Reshaping a nanobody against a Lachnoclostridium NTF2 family protein

The starting design is a 112-residue nanobody, set against helices, strands and loops of a nuclear transport factor 2 family protein from Lachnoclostridium. Every structure and binding outcome here is a computer prediction, not a measurement.

Target sequence: MLHTFIKDYYNTISFDRVEEWKEEALRDFFVRNAILFEYKDGIYHRKTIEEYVSEFTSLIKFHPECFEKGFQEKQVSVKIIENDIGMLVSSEYEKCYRISGKEIKEYGINNMSIVKEEGILKIACLIC

Starting nanobody: EVQLVESGGGLVQAGGSLRLSCVASGIVTSLKRMAWYRQPPGNERDWVATIVNELLFYADSVKGRFTVSRDNAKNTLYLQMNSLEPEDTATYYCWDYDRMIWGQGTLVTVSS

Numbering runs sequentially along each chain, with no antibody scheme. The nanobody's CDR3 and framework gather around target Leu59, His63 and Glu65, while CDR2 lies against target Ile99, Lys102 and Ile104. Nanobody Arg33 and Arg99 form salt bridges to target Glu106 and Asp41, respectively. Each mutant is built on and compared with the baseline, the best design so far.

Is Tyr58Trp an upgrade for binding? No, it is a predicted downgrade. This CDR2 tyrosine only grazes target Ser100, yet with the larger tryptophan the nanobody has no reliable placement. So faint a contact doesn't explain the loss.

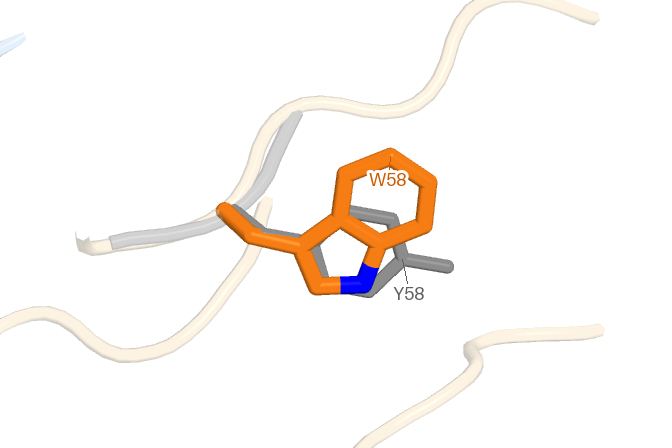
Tyr58Trp overlaid on the earlier pose, with the old side chain gray, the new one orange and no target residue (blue in other close-ups) near enough to draw. The close-ups each come from a single predicted structure, whose polar contacts are dashed; the text counts only contacts that most of the models share.

Would Phe57Leu make the complex more or less stable? Less stable, the model says. In CDR2, phenylalanine rests against target Ile99, Lys102 and Ile104. Leucine is also hydrophobic but leaves the pose uncertain, so shape may matter here.

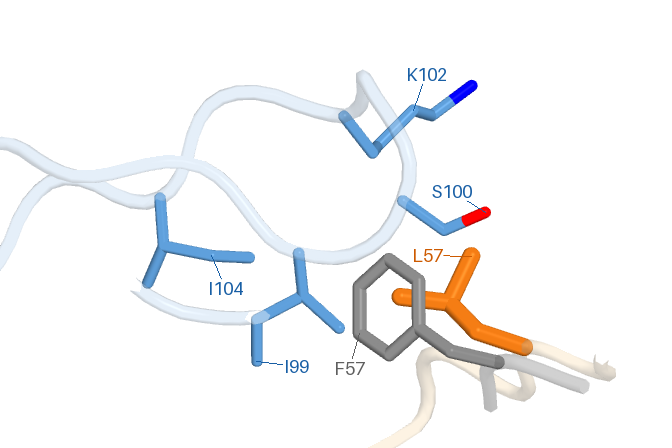
Phe57Leu with target Ile99, Ser100, Lys102 and Ile104.

Is Arg99Asp bad news for binding? Yes, predicted binding suffers. The CDR3 arginine pairs with target Asp41, and the mutant finds no settled pose. Putting one negative charge beside another is a plausible cause.

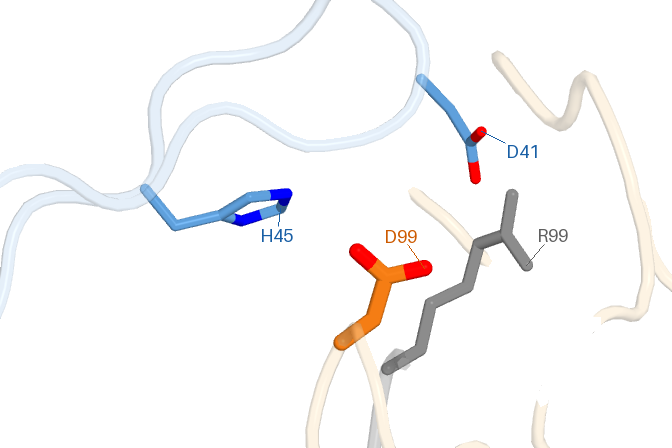
Arg99Asp with target Asp41 and His45.

Does the Val52Ile and Leu55Phe double mutant lose affinity? Yes, by prediction. In CDR2, Val52 touches target Ile104, while Leu55 has no consistent partner. With both enlarged the docking is uncertain, and this mutant alone cannot assign the blame.

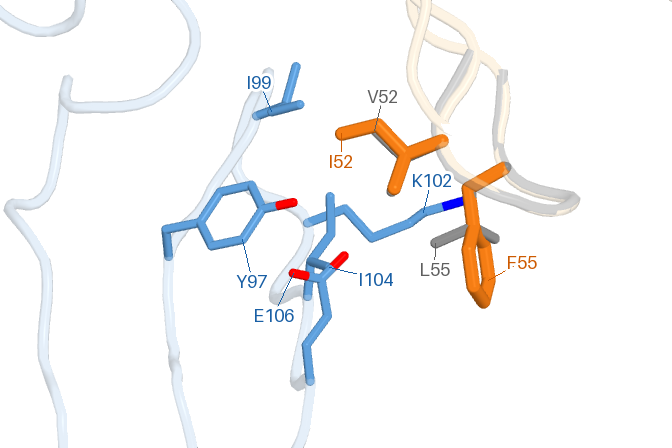
Val52Ile and Leu55Phe overlaid on the earlier pose, with target Tyr97, Ile99, Lys102, Ile104 and Glu106.

Does Arg33Tyr improve on the baseline? No, it is a computed step down. Tyrosine cannot replace this CDR1 arginine's salt bridge to target Glu106, which may be why no dependable pose emerges.

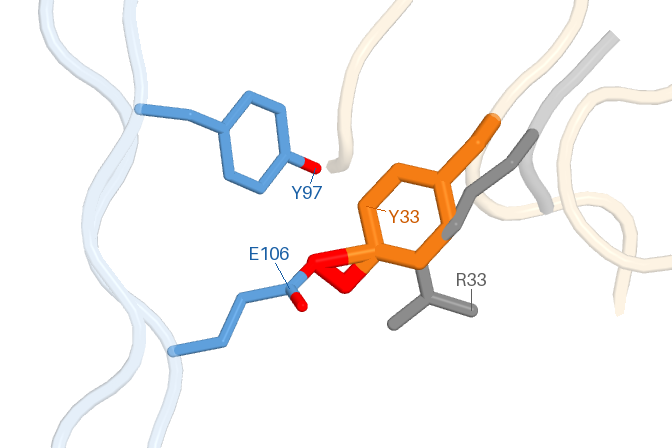
Arg33Tyr with target Tyr97 and Glu106.

With Arg99Leu, is the complex more or less stable? It is predicted to be less stable, with no clear pose. Leucine removes the pairing with target Asp41 without adding repulsion, suggesting that this baseline benefits from the arginine itself.

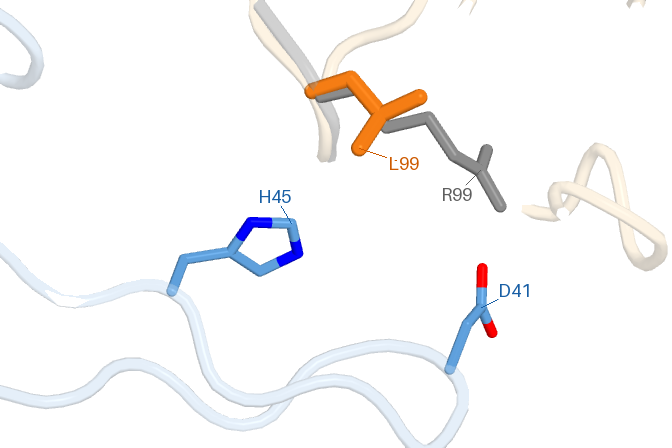
Arg99Leu overlaid on the earlier pose, with target Asp41 and His45.

Do Thr50Asp and Trp95Tyr together hurt binding? Yes, in the model. Thr50 in CDR2 brushes target Glu65 and Ile99, and Trp95 in CDR3 leans on target His63. The mutant's placement is unresolved, and either an acid near Glu65 or the smaller ring could be responsible.

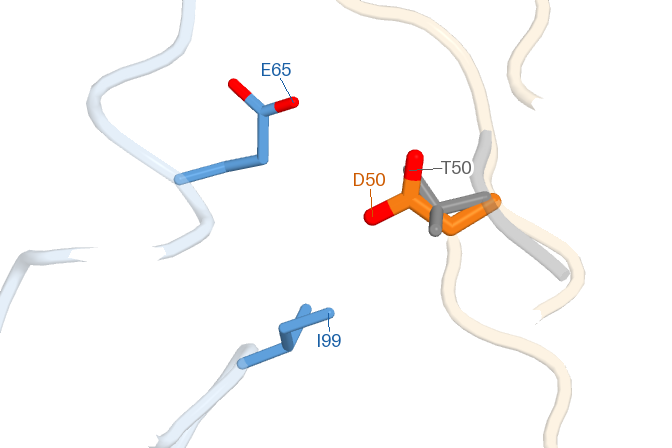
Thr50Asp overlaid on the earlier pose, with target Glu65 and Ile99.

Does Tyr97Gly cost affinity? Yes, predicted affinity falls. This CDR3 tyrosine covers target Leu59, His63 and Cys66 and hydrogen-bonds to target Glu65. Glycine removes the side chain and probably loosens the loop, and no convincing pose remains.

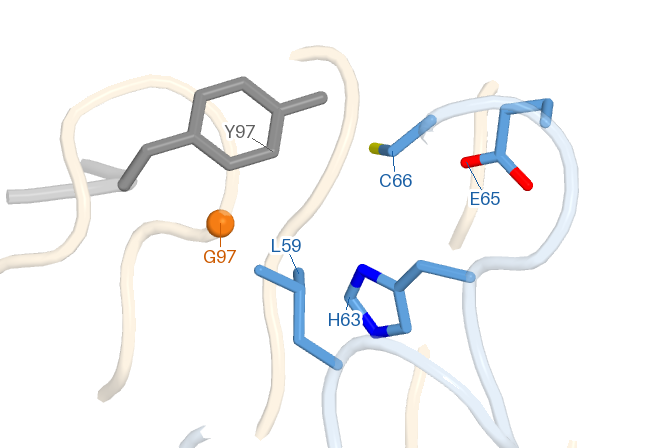
Tyr97Gly with target Leu59, His63, Glu65 and Cys66.

Is Lys32Arg an upgrade? No, the model marks it down and cannot place it reliably. The CDR1 lysine has no regular target partner and arginine keeps its charge, so the contacts offer no explanation.

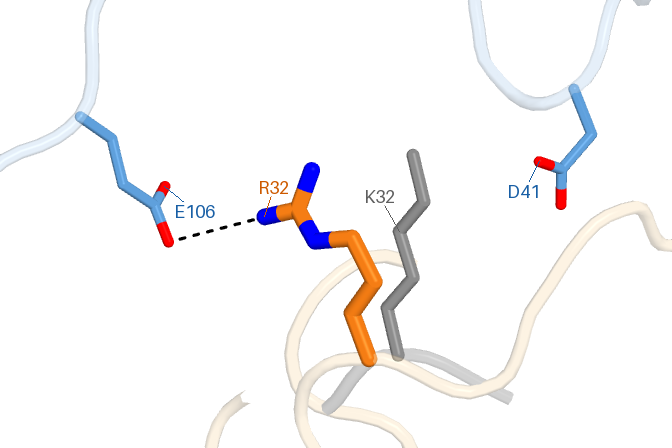
Lys32Arg with target Asp41 and Glu106.

Would Leu55Met raise or lower the complex's stability? Lower it, by prediction. The flexible methionine leaves the docking in doubt, although this CDR2 leucine has no lasting target contact to lose. The cause is unclear.

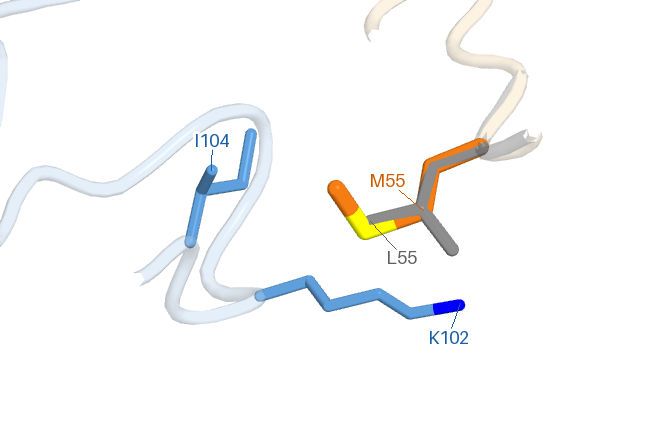
Leu55Met overlaid on the earlier pose, with target Lys102 and Ile104.

Is Asp98Ser bad for binding? Yes, computed binding weakens and the pose becomes uncertain. Asp98 in CDR3 makes a backbone hydrogen bond to target Lys40. Serine could in principle keep that, so the bond alone doesn't account for the result.

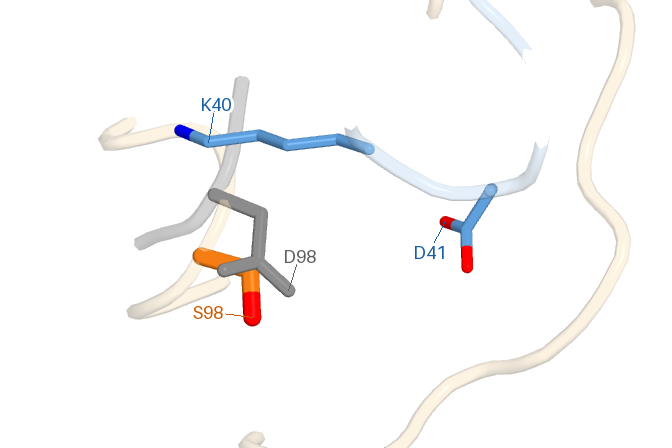
Asp98Ser with target Lys40 and Asp41.

Does Val52Ile on its own lose affinity? No, it gains predicted affinity and becomes the baseline. Where valine meets target Ile104, isoleucine meets target Tyr97, and its extra carbon may fill this hydrophobic patch better. That points to Leu55Phe, or the combination, as the earlier double mutant's problem.

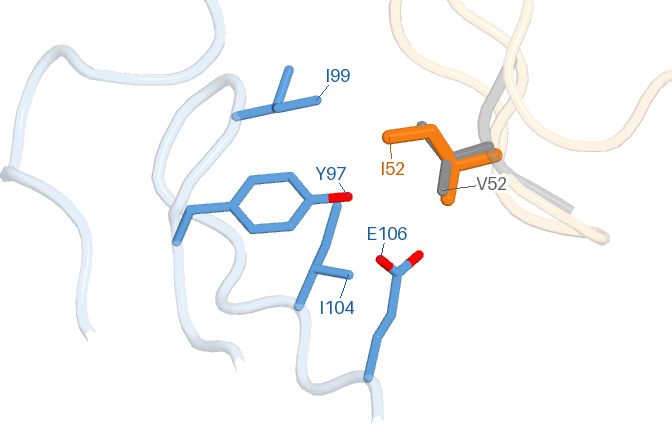
Val52Ile with target Tyr97, Ile99, Ile104 and Glu106.

Is Phe57Val a step up? No, it is a predicted sideways move, and the baseline stays. Valine keeps target Ile99, gives up Lys102 and Ile104, and picks up Ser100. New contacts elsewhere may compensate: nanobody Leu55 reaches target Ile104, Trp47 reaches target Ser100, and Ser30 gains a backbone hydrogen bond with target Asp41.

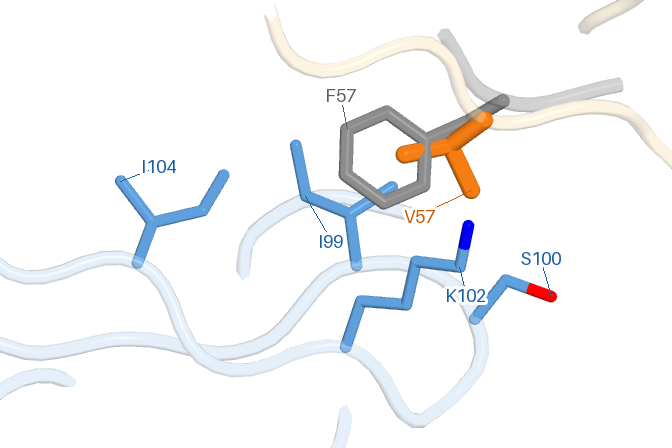
Phe57Val with target Ile99, Ser100, Lys102 and Ile104.

Would Tyr97Trp with Asp98Ala make the complex more or less stable? Far more stable, the model says, and both mutations join the baseline. Tryptophan keeps target His63 and Cys66 and adds Leu59, giving up the hydrogen bond to Glu65. Alanine nestles against target Lys40 and Asp41, and the backbone hydrogen bond moves from target Lys40 to His45.

Nearby, nanobody Lys32 now meets target Asp41, Trp95 meets target Leu59, and Arg99 trades its salt bridge for contact with target Ile43. A broader ring and one less acid near Asp41 could both help, but neither mutation is tested alone.

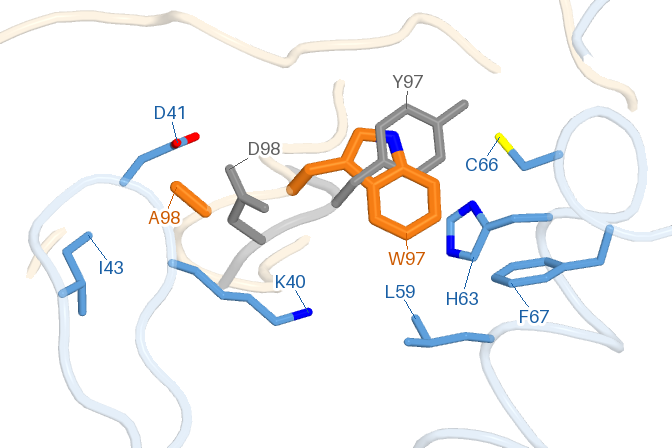
Tyr97Trp and Asp98Ala with target Lys40, Asp41, Ile43, Leu59, His63, Cys66 and Phe67.

Is Met100Trp bad news for binding? Yes, predicted binding suffers badly. Both side chains at this CDR3 position touch target Lys40, Glu55 and Leu59, but nanobody Ala98 loses its packing against Lys40. The rigid ring may crowd a spot that suits a flexible chain.

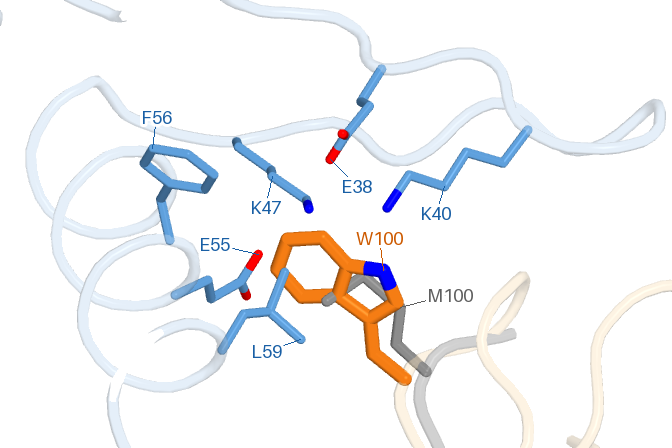
Met100Trp with target Glu38, Lys40, Lys47, Glu55, Phe56 and Leu59.

Do Leu55Ile and Tyr58Phe together sacrifice affinity? No, predicted affinity is about the same, and neither is carried forward. Isoleucine adds only a glancing contact with target Lys102, and phenylalanine skims target Ser100 as tyrosine does, so the interface hardly changes.

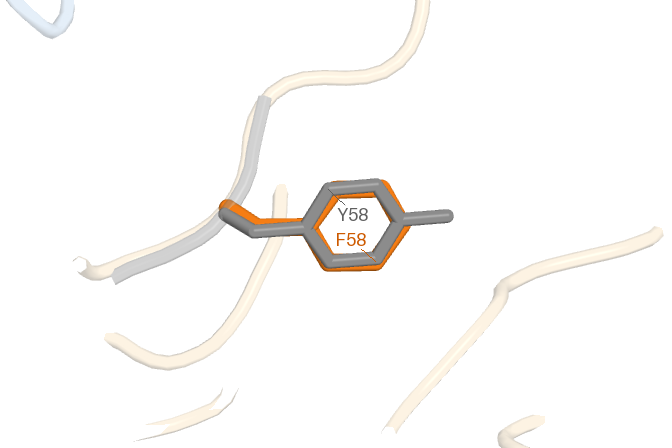
Tyr58Phe, with no target residue near enough to draw.

Is Phe57Ile an upgrade? Yes, a predicted one, and it becomes the baseline. Isoleucine keeps target Ile99 and Lys102 but releases Ile104, which nanobody Ile52 takes up, while nanobody Leu55 settles against target Lys102. Branching close to the backbone, as in valine but not leucine, may help CDR2 fit, though the three were tried on different baselines.

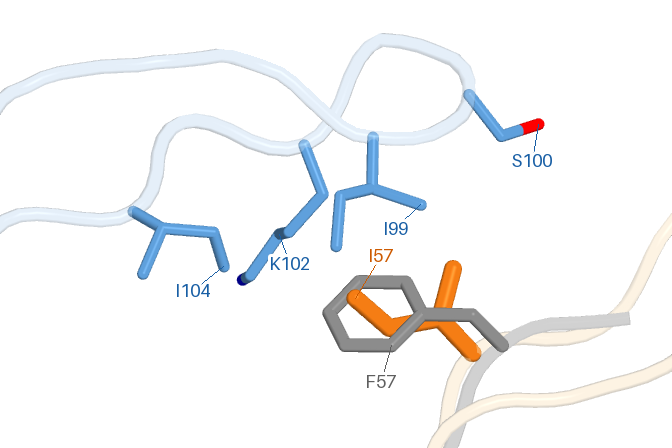
Phe57Ile with target Ile99, Ser100, Lys102 and Ile104.

Would Trp95Ser leave the complex more or less stable? Far less stable, by prediction. Tryptophan presses on target Leu59 and His63, whereas serine scarcely reaches His63. The interface seems to shift around the gap: nanobody Arg33 loses a salt bridge to target Asp41, Ala98 loses its packing on target Lys40, and Ile52 slips from target Ile104 to Tyr97. New contacts from nanobody Met100 and Trp102 to target Ser58 and Phe62, respectively, don't make up for it.

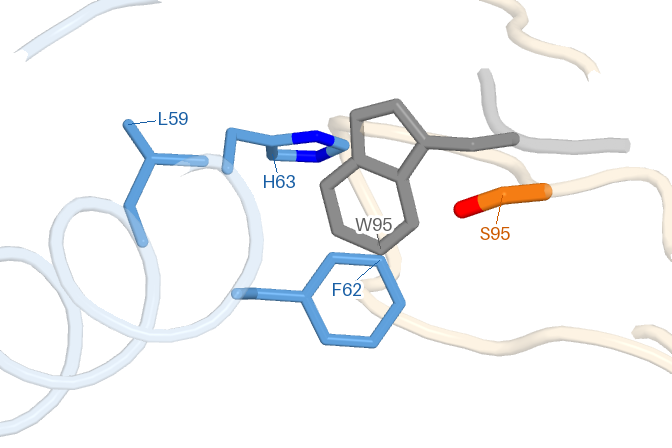
Trp95Ser with target Leu59, Phe62 and His63.

Does Trp95Phe harm binding? Yes, predicted binding drops sharply, with no trustworthy pose. Phenylalanine is still aromatic, so covering target Leu59 and His63 appears to take tryptophan's larger double ring.

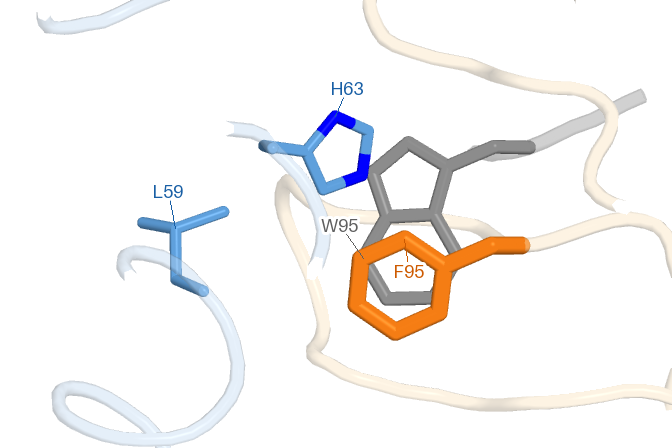
Trp95Phe with target Leu59 and His63.

The best design overall carries Val52Ile, Phe57Ile, Tyr97Trp and Asp98Ala. Its predicted binding is far better than the starting design's, and its interface is modelled with confidence.

Final nanobody: EVQLVESGGGLVQAGGSLRLSCVASGIVTSLKRMAWYRQPPGNERDWVATIINELLIYADSVKGRFTVSRDNAKNTLYLQMNSLEPEDTATYYCWDWARMIWGQGTLVTVSS

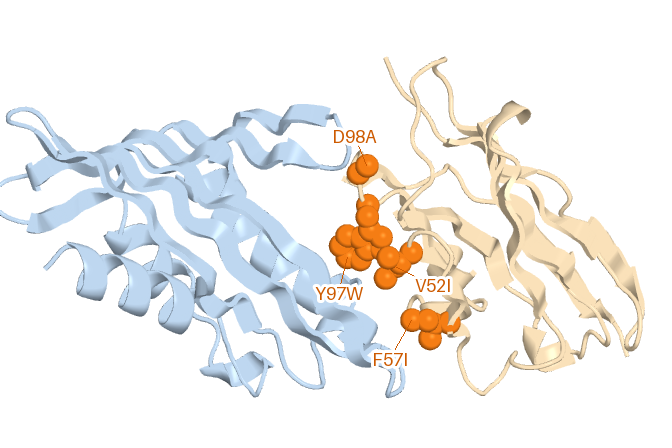
The final complex, with the target pale blue, the nanobody pale orange and the changed side chains as orange spheres.

So what does this target want? The predictions favor broad aromatic cover over target Leu59, His63 and Cys66, supplied by nanobody Trp95 and Trp97, with a flexible Met100 alongside. Framework Tyr37, Trp47 and Trp102 add contacts around target His63 and Glu65, though none was varied. Against target Ile99, Lys102 and Ile104, the favored choice is compact, branched isoleucine at nanobody positions 52 and 57.

Around target Asp41 and Glu106, the predictions favor positive nanobody side chains: Arg33 bridges both in the final design, and both replacements of Arg99 fared worse while it paired with Asp41. A small Ala98 suits this edge, at least together with Trp97. They argue against shrinking nanobody position 95, stripping the ring from 97, or putting leucine at 57 or tryptophan at 100. Even nanobody positions 32, 55 and 58, with little target contact at the start, are not free to change at will.